The starting design was an antibody Fv modelled against a toxin from Hymenobacteraceae, lying across a helix of the target and a neighbouring loop.

Target sequence: MPTLKEVEAFLEALHLKLAFQEVHFIYRPEYISAYAELYTWGYPPNELTKIIKELTPENYSEGPIEDTQNIPSKGQLWIFGKKIGPKYKTNSKKKVEYYIKVQIGYENDKIICISFHPSKFAMKYPNLV

Starting design: VH: QVQLQQSGPEVVKPGASVKMSCKASGYTFTDYAMHWVRQKPGQGLDWIGYINPDDGDTDYDEKFKGKATLTSDTSTSTAYMELSSLRSEDTAVYYCARVLRKSGARGDFDYWGQGTLVTVSS VL: DIVMTQSPDSLAVSLGERVTMNCKSSQSSNQELLLLKLLAWYQQKPGQSPKLLIYWGSTRASGVPDRFSGSGSGTDFTLTISSVQAEDVAVYYCQQFFNRNTFGGGTKLEIK

Modelled complex:
């Protein structure tokens, strides 16, 4: 398990790199309807990028873990959780816990959002006091 | 029985402003965003912008910023669009349209008003 | 800025013929599946307001006959009318809301 300092270091690195690049989102078929719903809620990719910029250590849930989809791994996977609801319904009680998986590539420092979808299970937040 | 009833046609001179209405019925007005679309004579459809009646949030296509102003009155279930500094090229039919998805700001338009013709002539 | 290009500009067909009309997005193809979900088709008959035909790229709206279908591959999208009827005389517009709302220029359908 990473320390709080290690989570903070990852988020600082992520935020610094987001000053110079956009997030590359992976649009997998099984989650494409979830991305489309976020669009209708007012979250196109630039708004999702703002959500990623706002992540704090309290949002940390799991990782770092090596990317098992690649051999050799292209970077470590960091998992965060955040409750998100329709942007234009600020008084709404409709918030959904989102599973957010991000990677900074070893070779090119490319920021990849592997997953951004509703969580199927209750997420754990080790740094939430 | 969703209906969007728009105000009648307007004939105005260049430089004038016009405010048109779109009265909604048959659904909960604050649950759906209202969009506005322009259609110039013999031409296609141009998106203008939307308003969310729940919180008054708006967004506009860049070419309509400063030209169009969207408001709503939840007590009468009515959306409004004001067009300012009208020129002859603003002559068009202006539609209101409801977004299909409840609680969405963006998307497909499942119900349209009948359109308001605005004619700008000297 | 997304540009939606429709083709052809117009066509005339006989009753009962199959019609295909196309819509192309200028958006990058690396988001193909999302682009289809954010696409709609509208029918505008002479003197009428537009009417939603297809949303989510391929789902028929309520009351739309089975002869209308939508599909897509990459940045190319199609509306198909399997057997054209007289009441299908209209202009057909595609719309994508991936990056704000953008309509295509329309395809006019006429009966010979």
């Amino acid at each position: 398990m990473p320390t709080l300092k290690e989570v903070e270091a990852f988020l600082e690195a992520l935020h610094l790199k987001l000053a110079f690049q956009e997030v590359h989102f992976i649009y997998r078929p099984e989650y494409i309807s979830a991305y489309a719903e976020l669009y209708t809620w007012g979250y196109p990719p630039n708004e999702l990028t703002k959500i990623i910029k706002e992540l704090t250590p309290e949002n940390y849930s799991e990782g770092p873990i090596e990317d098992t989809q690649n051999i050799p791994s292209k970077g470590q996977l960091w998992i965060f959780g955040k409750k998100i609801g329709p942007k234009y319904k600020t008084n709404s009680k409709k918030k959904v816990e989102y599973y957010i998986k991000v990677q900074i590539g070893y070779e090119n420092d490319k920021i990849i959002c592997i997953s951004f979808h509703p969580s199927k299970f209750a997420m754990k937040y080790p740094n939430l006091v | 029985q969703v209906q969007l009833q728009q105000s009648g046609p307007e004939v105005v001179k260049p430089g004038a402003s016009v405010k048109m209405s779109c009265k909604a019925s048959g659904y909960t007005f604050t649950d759906y965003a209202m969009h506005w679309v322009r259609q110039k004579p013999g031409q296609g459809l141009d998106w203008i912008g939307y308003i969310n009646p729940d919180d008054g949030d708006t967004d506009y296509d860049e070419k309509f910023k400063g030209k169009a102003t969207l408001t709503s009155d939840t007590s009468t279930s009515t959306a409004y669009m004001e067009l300012s500094s009208l020129r002859s090229e603003d002559t068009a039919v202006y539609y209101c349209a409801r977004v299909l998805r409840k609680s969405g700001a963006r998307g497909d338009f499942d119900y349209w008003g009948q359109g308001t013709l605005v004619t700008v002539s000297s | 800025d997304i540009v939606m290009t429709q083709s052809p500009d117009s066509l005339a067909v006989s009753l009962g013929e199959r019609v295909t009309m196309n819509c192309k997005s200028s958006q990058s193809s690396n988001q193909e599946l999302l682009l289809l979900k954010l696409l709609a088709w509208y029918q505008q008959k002479p003197g009428q307001s537009p009417k939603l035909l297809i949303y989510w790229g391929s789902t028929r709206a309520s009351g739309v006959p089975d002869r209308f279908s939508g599909s897509g591959s990459g940045t190319d999208f199609t509306l198909t009318i399997s057997s054209v009827q007289a009441e299908d005389v209209a202009v057909y517009y595609c719309q994508q809301f991936f990056n704000r709302n953008t309509f295509g220029g329309g395809t006019k359908l006429e009966i010979k």

Binder residues are marked HC (heavy chain) or LC (light chain), and unmarked residues belong to the target. Numbering runs sequentially along each chain rather than by an antibody scheme.

The light chain covered the helix and its approach: LC L33, LC L34 and LC L38 spread over Y27, P29, I32, Y35, A36 and Y39, with LC F98 also against Y39. The heavy chain met T40 near the end of the helix and reached the loop, where HC N52 lay against Y88 and both HC D31 and HC D54 formed salt bridges with K89. All structures here, and all judgements of whether a mutation strengthened, weakened or preserved binding, came from computation rather than experiment.

## Step 1: HC D57Q/G104Y and LC F98W

HC D57 grazed Y88 and HC G104 grazed T40, while LC F98 rested on Y39 and hydrogen-bonded to it through the backbone. The triple mutant was predicted to bind worse, and the starting design remained the current lead. No reliable pose emerged. Two of the mutations added considerable bulk near the end of the helix, so crowding was a plausible cause.

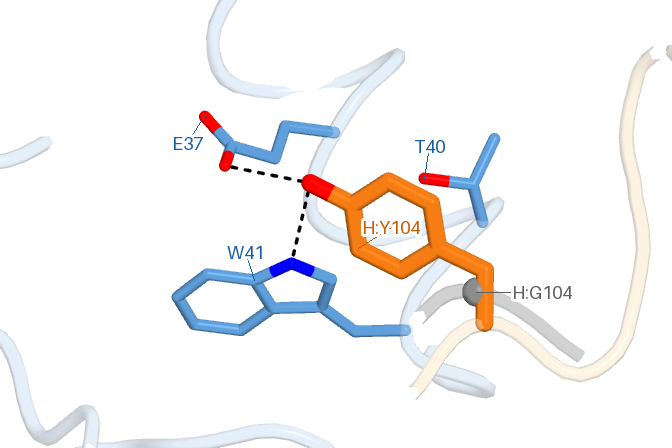
HC G104Y is shown with the old side chain in gray, the new one in orange, and target residues E37, T40 and W41 in blue. Each close-up shows one of several predicted models, with close polar atoms joined by dashes; a bond that most other predictions lack is treated as absent in the text.

## Step 2: HC T30V/R106I and LC L34F

The backbone of HC T30 bonded to K89, HC R106 skirted Y39, T40 and Y88, and LC L34 nestled among Y27, I32, Y35 and A36. Replacing all three gave a poorer predicted binder, which was dropped. Its placement was uncertain. A phenyl ring may have fitted badly in the space occupied by leucine, although this step could not separate the mutations.

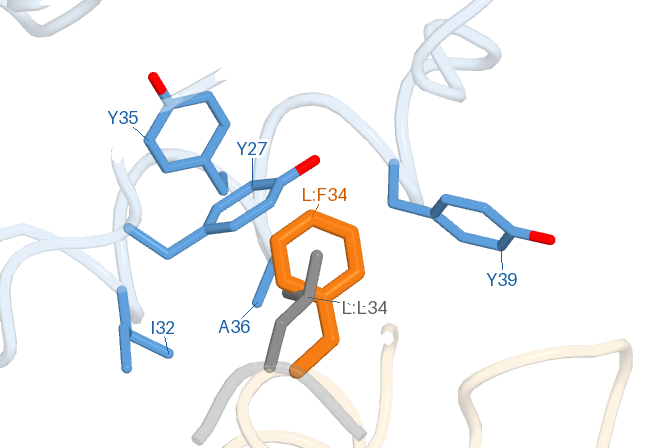
LC L34F is shown among target residues Y27, I32, Y35, A36 and Y39.

## Step 3: HC D54E/A105L

HC D54 was paired with K89, and HC A105 lay against Y88 while sharing a main-chain hydrogen bond with T40. The mutations were predicted to be neutral and were not kept. All these interactions survived, probably because glutamate preserved the negative charge and the main-chain bond did not require a particular side chain.

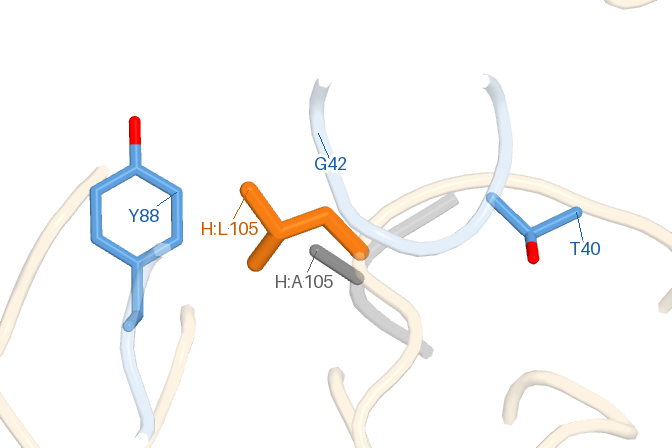
HC A105L appears beside target residues T40, G42 and Y88.

## Step 4: LC L38V

LC L38 sat against A36 and Y39, on successive turns of the helix. Valine was expected to reduce affinity, so leucine stayed. The variant could not be placed with confidence. Valine is also hydrophobic, but it is shorter and branches closer to the backbone, which suggested that reach and shape mattered here.

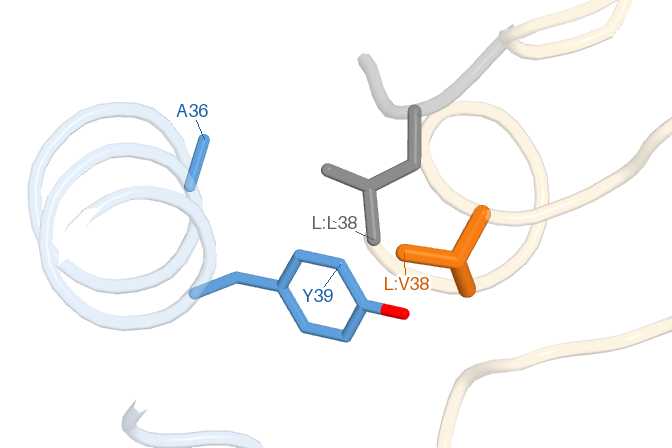
LC L38V is drawn with target residues A36 and Y39.

## Step 5: HC D57H and LC L38Y

Aromatic rings replaced HC D57, at the edge of Y88, and LC L38, on A36 and Y39. The pair was inferior by the score and was set aside, with no dependable view of its contacts. Tyrosine may have been too large for a site so close to the helix, though the histidine could also have contributed.

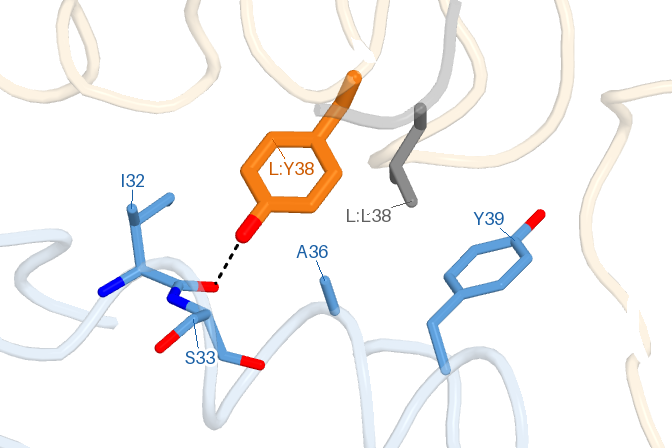
LC L38Y is shown near target residues I32, S33, A36 and Y39.

## Step 6: HC N52L and LC L34E/L38F

HC N52 leaned on Y88, while LC L34 and LC L38 together covered Y27, I32, Y35, A36 and Y39. The combination was predicted to be deleterious and went no further. Its binding geometry was unresolved. Burying glutamate among nonpolar side chains costs it its hydration without supplying a counter-charge, making LC L34E one reasonable suspect.

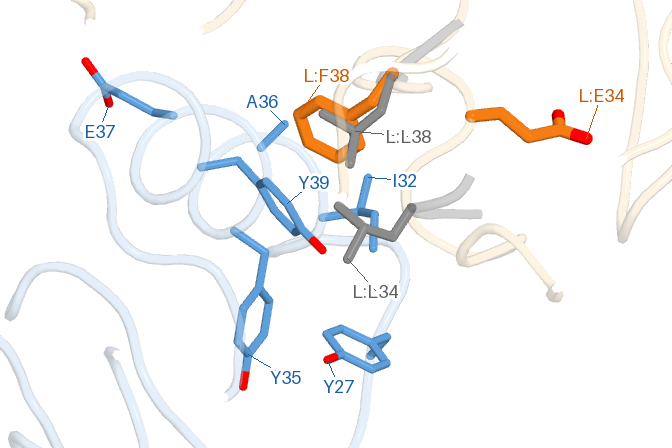
LC L34E/L38F, overlaid on the earlier design's pose, is shown with target residues Y27, I32, Y35, A36, E37 and Y39.

## Step 7: HC S103D and LC L34H/L38M

The same two helix-facing leucines were mutated along with HC S103, which touched P86 and K89. This variant was predicted to bind worse, leaving the current lead unchanged. Without a trustworthy pose, there was no telling whether the new aspartate reached K89. Polar histidine and flexible methionine may have covered the helix less snugly than the leucines.

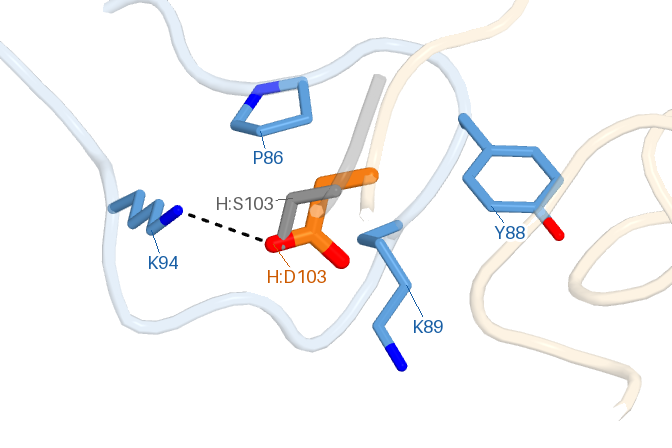
HC S103D appears with target residues P86, Y88, K89 and K94.

## Step 8: HC Y50N/D57G/R106K

HC Y50 had no lasting contact with the target, HC D57 brushed Y88, and HC R106 brushed Y39, T40 and Y88. The variant was about level with the current lead by the score and was not adopted. HC N50 and HC G57 made no consistent contact, HC K106 still grazed Y39 and T40, and HC S103 slipped off K89. The three original side chains apparently contributed little at this stage.

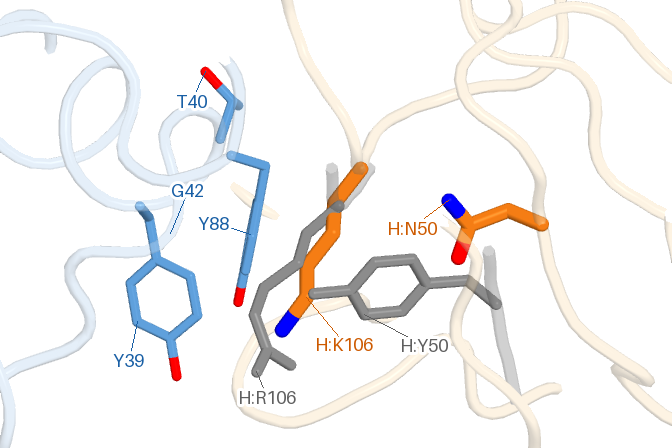
HC Y50N/R106K is drawn with target residues Y39, T40, G42 and Y88.

## Step 9: LC F97H

LC F97 made only glancing contact with Y39 and T40. Histidine produced a poorer predicted binder and was rejected. No well-defined complex was obtained, and the faint original contacts did not explain the loss. The position may have needed a nonpolar side chain to support the surrounding antibody loops.

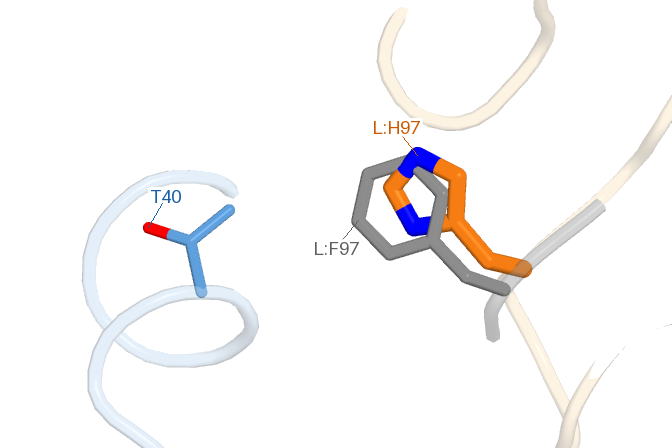
LC F97H is shown beside target residue T40.

## Step 10: LC L34F

This mutation from step 2 was now made alone, at the leucine surrounded by Y27, I32, Y35 and A36. It was predicted to be deleterious, and leucine was retained. The pose was again uncertain, but the loss could now be assigned to a single mutation. The likely reason was shape, since a broad, rigid ring cannot settle between side chains as leucine does.

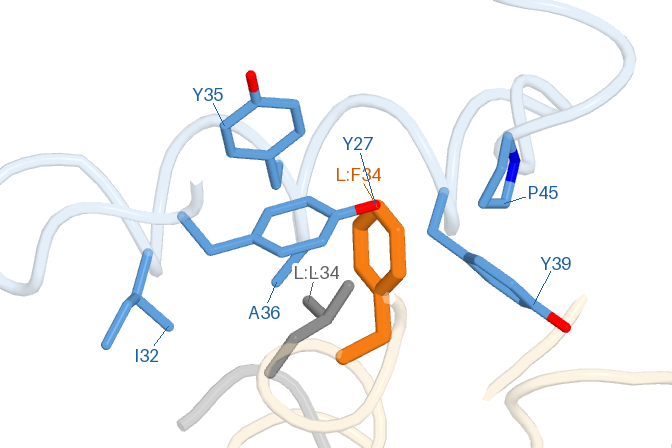
LC L34F appears with target residues Y27, I32, Y35, A36, Y39 and P45.

## Step 11: HC G104Y and LC N30D/F98W

HC G104 and LC N30 lay at the fringes of T40 and Y27 respectively, and LC F98 pressed against Y39. Together the mutations were expected to reduce affinity, and they were discarded. The new contacts could not be established. HC G104Y and LC F98W were shared with step 1, which cast suspicion on one or both enlargements without distinguishing them.

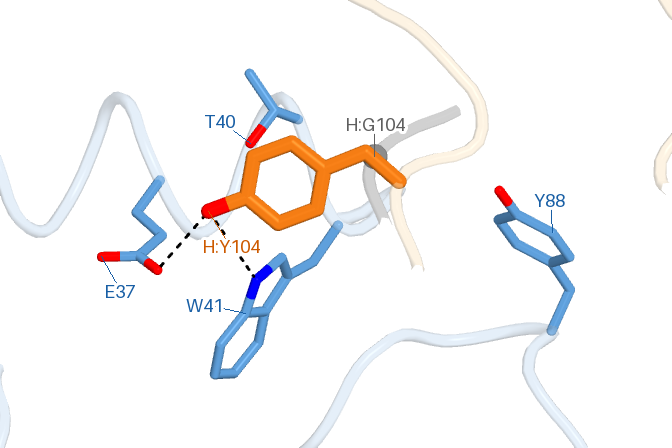
HC G104Y is drawn near target residues E37, T40, W41 and Y88.

## Step 12: HC D55F/R101E/A105V

HC D55 just reached Y88, HC R101 rested on T40, and HC A105 combined contact with Y88 and a main-chain bond to T40. The variant was predicted to bind better and became the current lead.

HC F55 now lay against Y88 and T90, while HC E101 and HC V105 kept their predecessors' contacts. Nearby, HC D54 gained hydrogen bonds to the side chain and backbone of T90, although HC S103 lost touch with K89. The phenyl ring may have seated its loop more firmly, and exchanging arginine for glutamate may have suited the lysine-rich neighbourhood, but no mutation could be credited individually.

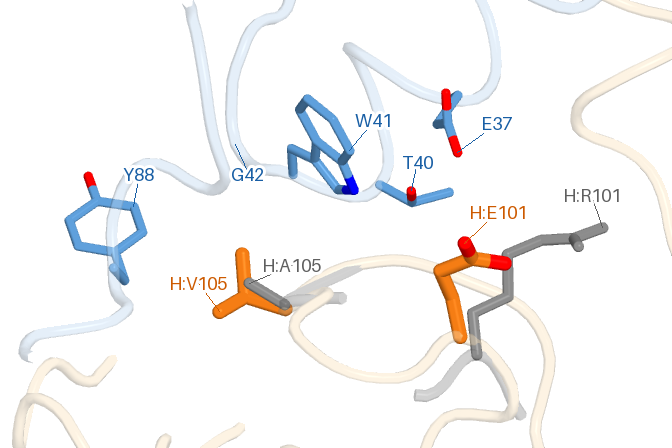
HC R101E/A105V is shown with target residues E37, T40, W41, G42 and Y88.

## Step 13: HC D57N/R106V

In the current lead, HC D57 sat against Y88, and HC R106 lay on Y39 with a main-chain hydrogen bond to T40. The double mutant was superior by the score and was carried forward. HC N57 and HC V106 each maintained contact with the respective tyrosine, although that main-chain bond disappeared, and HC D54 drew closer to T90. Uncharged side chains may have been less costly to bury against the aromatic rings.

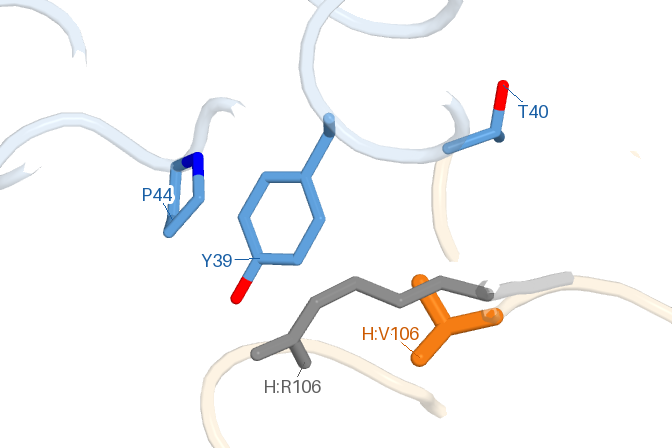
HC R106V appears beside target residues Y39, T40 and P44.

## Step 14: HC D31S and LC L34I

HC D31 formed a salt bridge with K89, and LC L34 now contacted Y27, I32 and Y35. The result was a poorer predicted binder, and neither mutation was kept. HC S31 scarcely reached K89, LC I34 held I32 and Y35 but lost Y27, and HC D54 no longer lay snugly against T90. Either the missing charge pair or the altered branching of the hydrophobic side chain could have accounted for the decline.

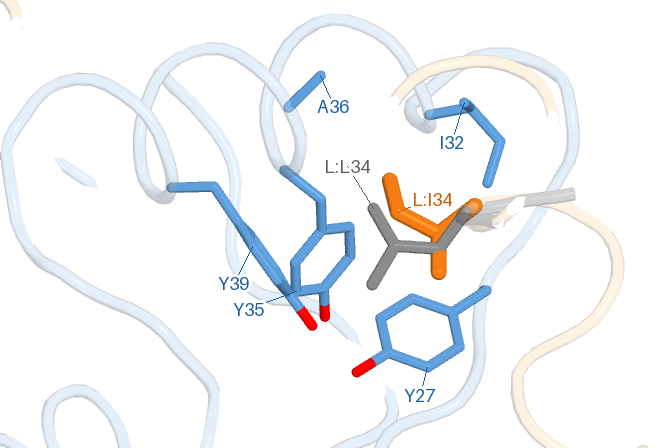
LC L34I is drawn among target residues Y27, I32, Y35, A36 and Y39.

## Step 15: LC F97I

By this stage LC F97 was in close contact with Y39 and T40. Isoleucine was expected to enhance affinity and entered the current lead. LC I97 only brushed Y39, so direct contacts did not explain the gain. Taken with the histidine of step 9, the result suggested that the site favored nonpolar character and had no need of a ring.

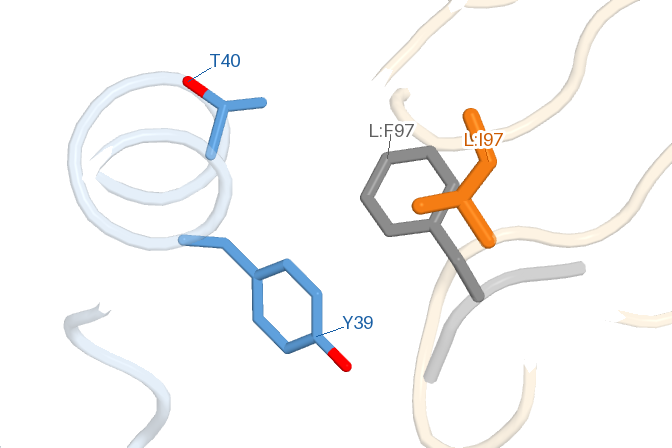
LC F97I is shown with target residues Y39 and T40.

## Step 16: HC K102Y/S103G and LC L36F

HC K102 lightly touched W41, HC S103 rested on P86, and LC L36 had no persistent partner on the target. The set was predicted to be beneficial and was adopted.

HC Y102 stretched along P86, K89 and K94, hydrogen-bonding to the backbone of K93 and, through its own backbone, to W41. HC G103 skimmed T40, W41 and P86, while LC F36 remained unengaged. HC D31 closed in on K89 and HC F55 on K89 and T90, whereas LC L34 lost Y27. Tyrosine probably suited this loop because its ring can lie against proline and the hydrocarbon stems of lysines without bringing another positive charge. Glycine may have eased that fit, but the mutations were not tested separately.

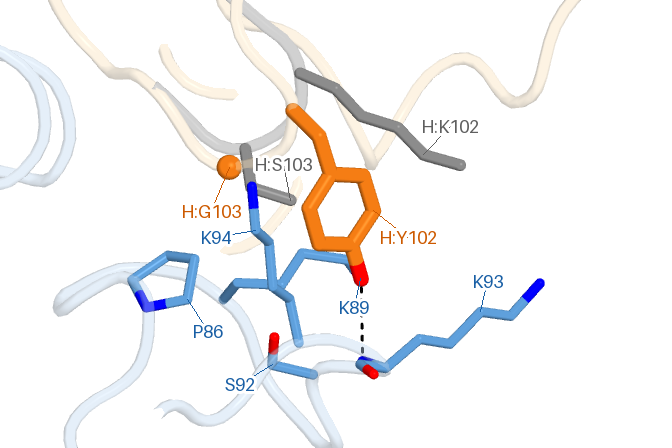
HC K102Y/S103G appears with target residues P86, K89, S92, K93 and K94.

## Step 17: HC E101N

HC E101 lay against T40. Asparagine was predicted to be neutral, so glutamate stayed. HC N101 formed a hydrogen bond to T40, and LC L34 recovered its contact with Y27. A negative charge therefore seemed dispensable at this position, and a new hydrogen bond did not guarantee a predicted gain.

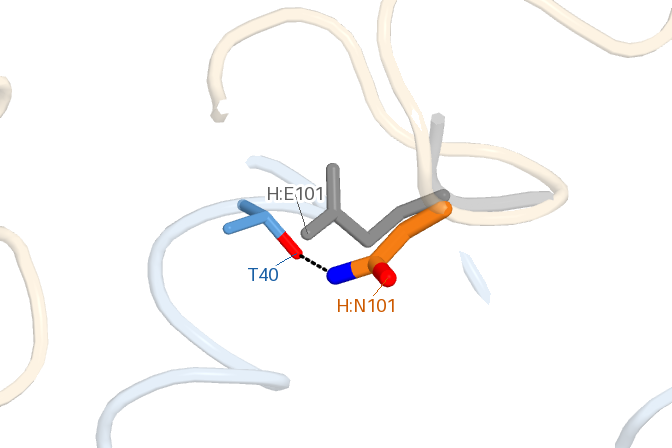
HC E101N is drawn beside target residue T40.

## The resulting design

The best design was the one from step 16, carrying HC D55F/D57N/R101E/K102Y/S103G/A105V/R106V and LC L36F/F97I. It was predicted to bind far better than the starting design, and its interface was modelled with confidence.

Final design: VH: QVQLQQSGPEVVKPGASVKMSCKASGYTFTDYAMHWVRQKPGQGLDWIGYINPDFGNTDYDEKFKGKATLTSDTSTSTAYMELSSLRSEDTAVYYCARVLEYGGVVGDFDYWGQGTLVTVSS VL: DIVMTQSPDSLAVSLGERVTMNCKSSQSSNQELLLFKLLAWYQQKPGQSPKLLIYWGSTRASGVPDRFSGSGSGTDFTLTISSVQAEDVAVYYCQQIFNRNTFGGGTKLEIK

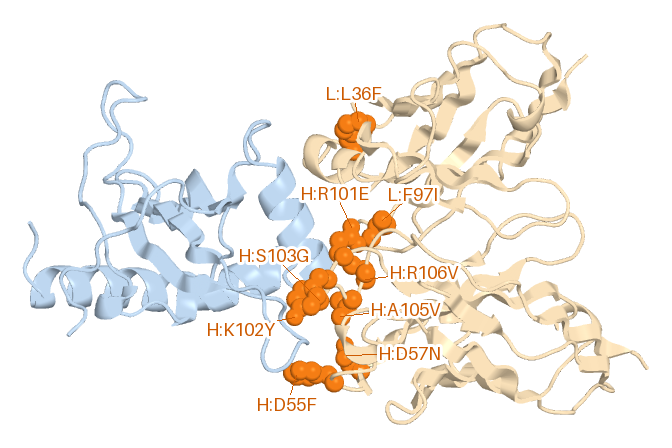
The whole final complex is shown with the target in pale blue, the binder in pale orange, and side chains that differ from the start as orange spheres.

## What the target wants from a binder

On the helix, the predictions favored closely fitted hydrophobic side chains: LC L33 and LC L34 around I32, LC L38 on A36 and Y39, and LC F98 and HC V106 against Y39. Leucine was preferred to phenylalanine at LC 34 and to valine at LC 38, and every combination that replaced either leucine was also predicted to bind worse. At LC 97, isoleucine was favored over phenylalanine, and histidine was disfavored.

On the loop from P86 to K94, the predictions favored acids combined with aromatic rings. HC D31 and HC D54 paired with K89, HC F55 covered Y88 through T90, and HC Y102 lay along the proline and lysines. Uncharged HC N57 and HC V105 rested on Y88, the latter also holding T40 by a main-chain bond. These preferences were inferred from grouped mutations and were correspondingly less certain. HC 101, beside T40, accepted either an acid or an amide.

The changes to avoid, by these predictions, were reshaping the leucines at LC 34 and LC 38 or making them polar, enlarging HC G104 and LC F98 together, and probably removing an acid from beside K89.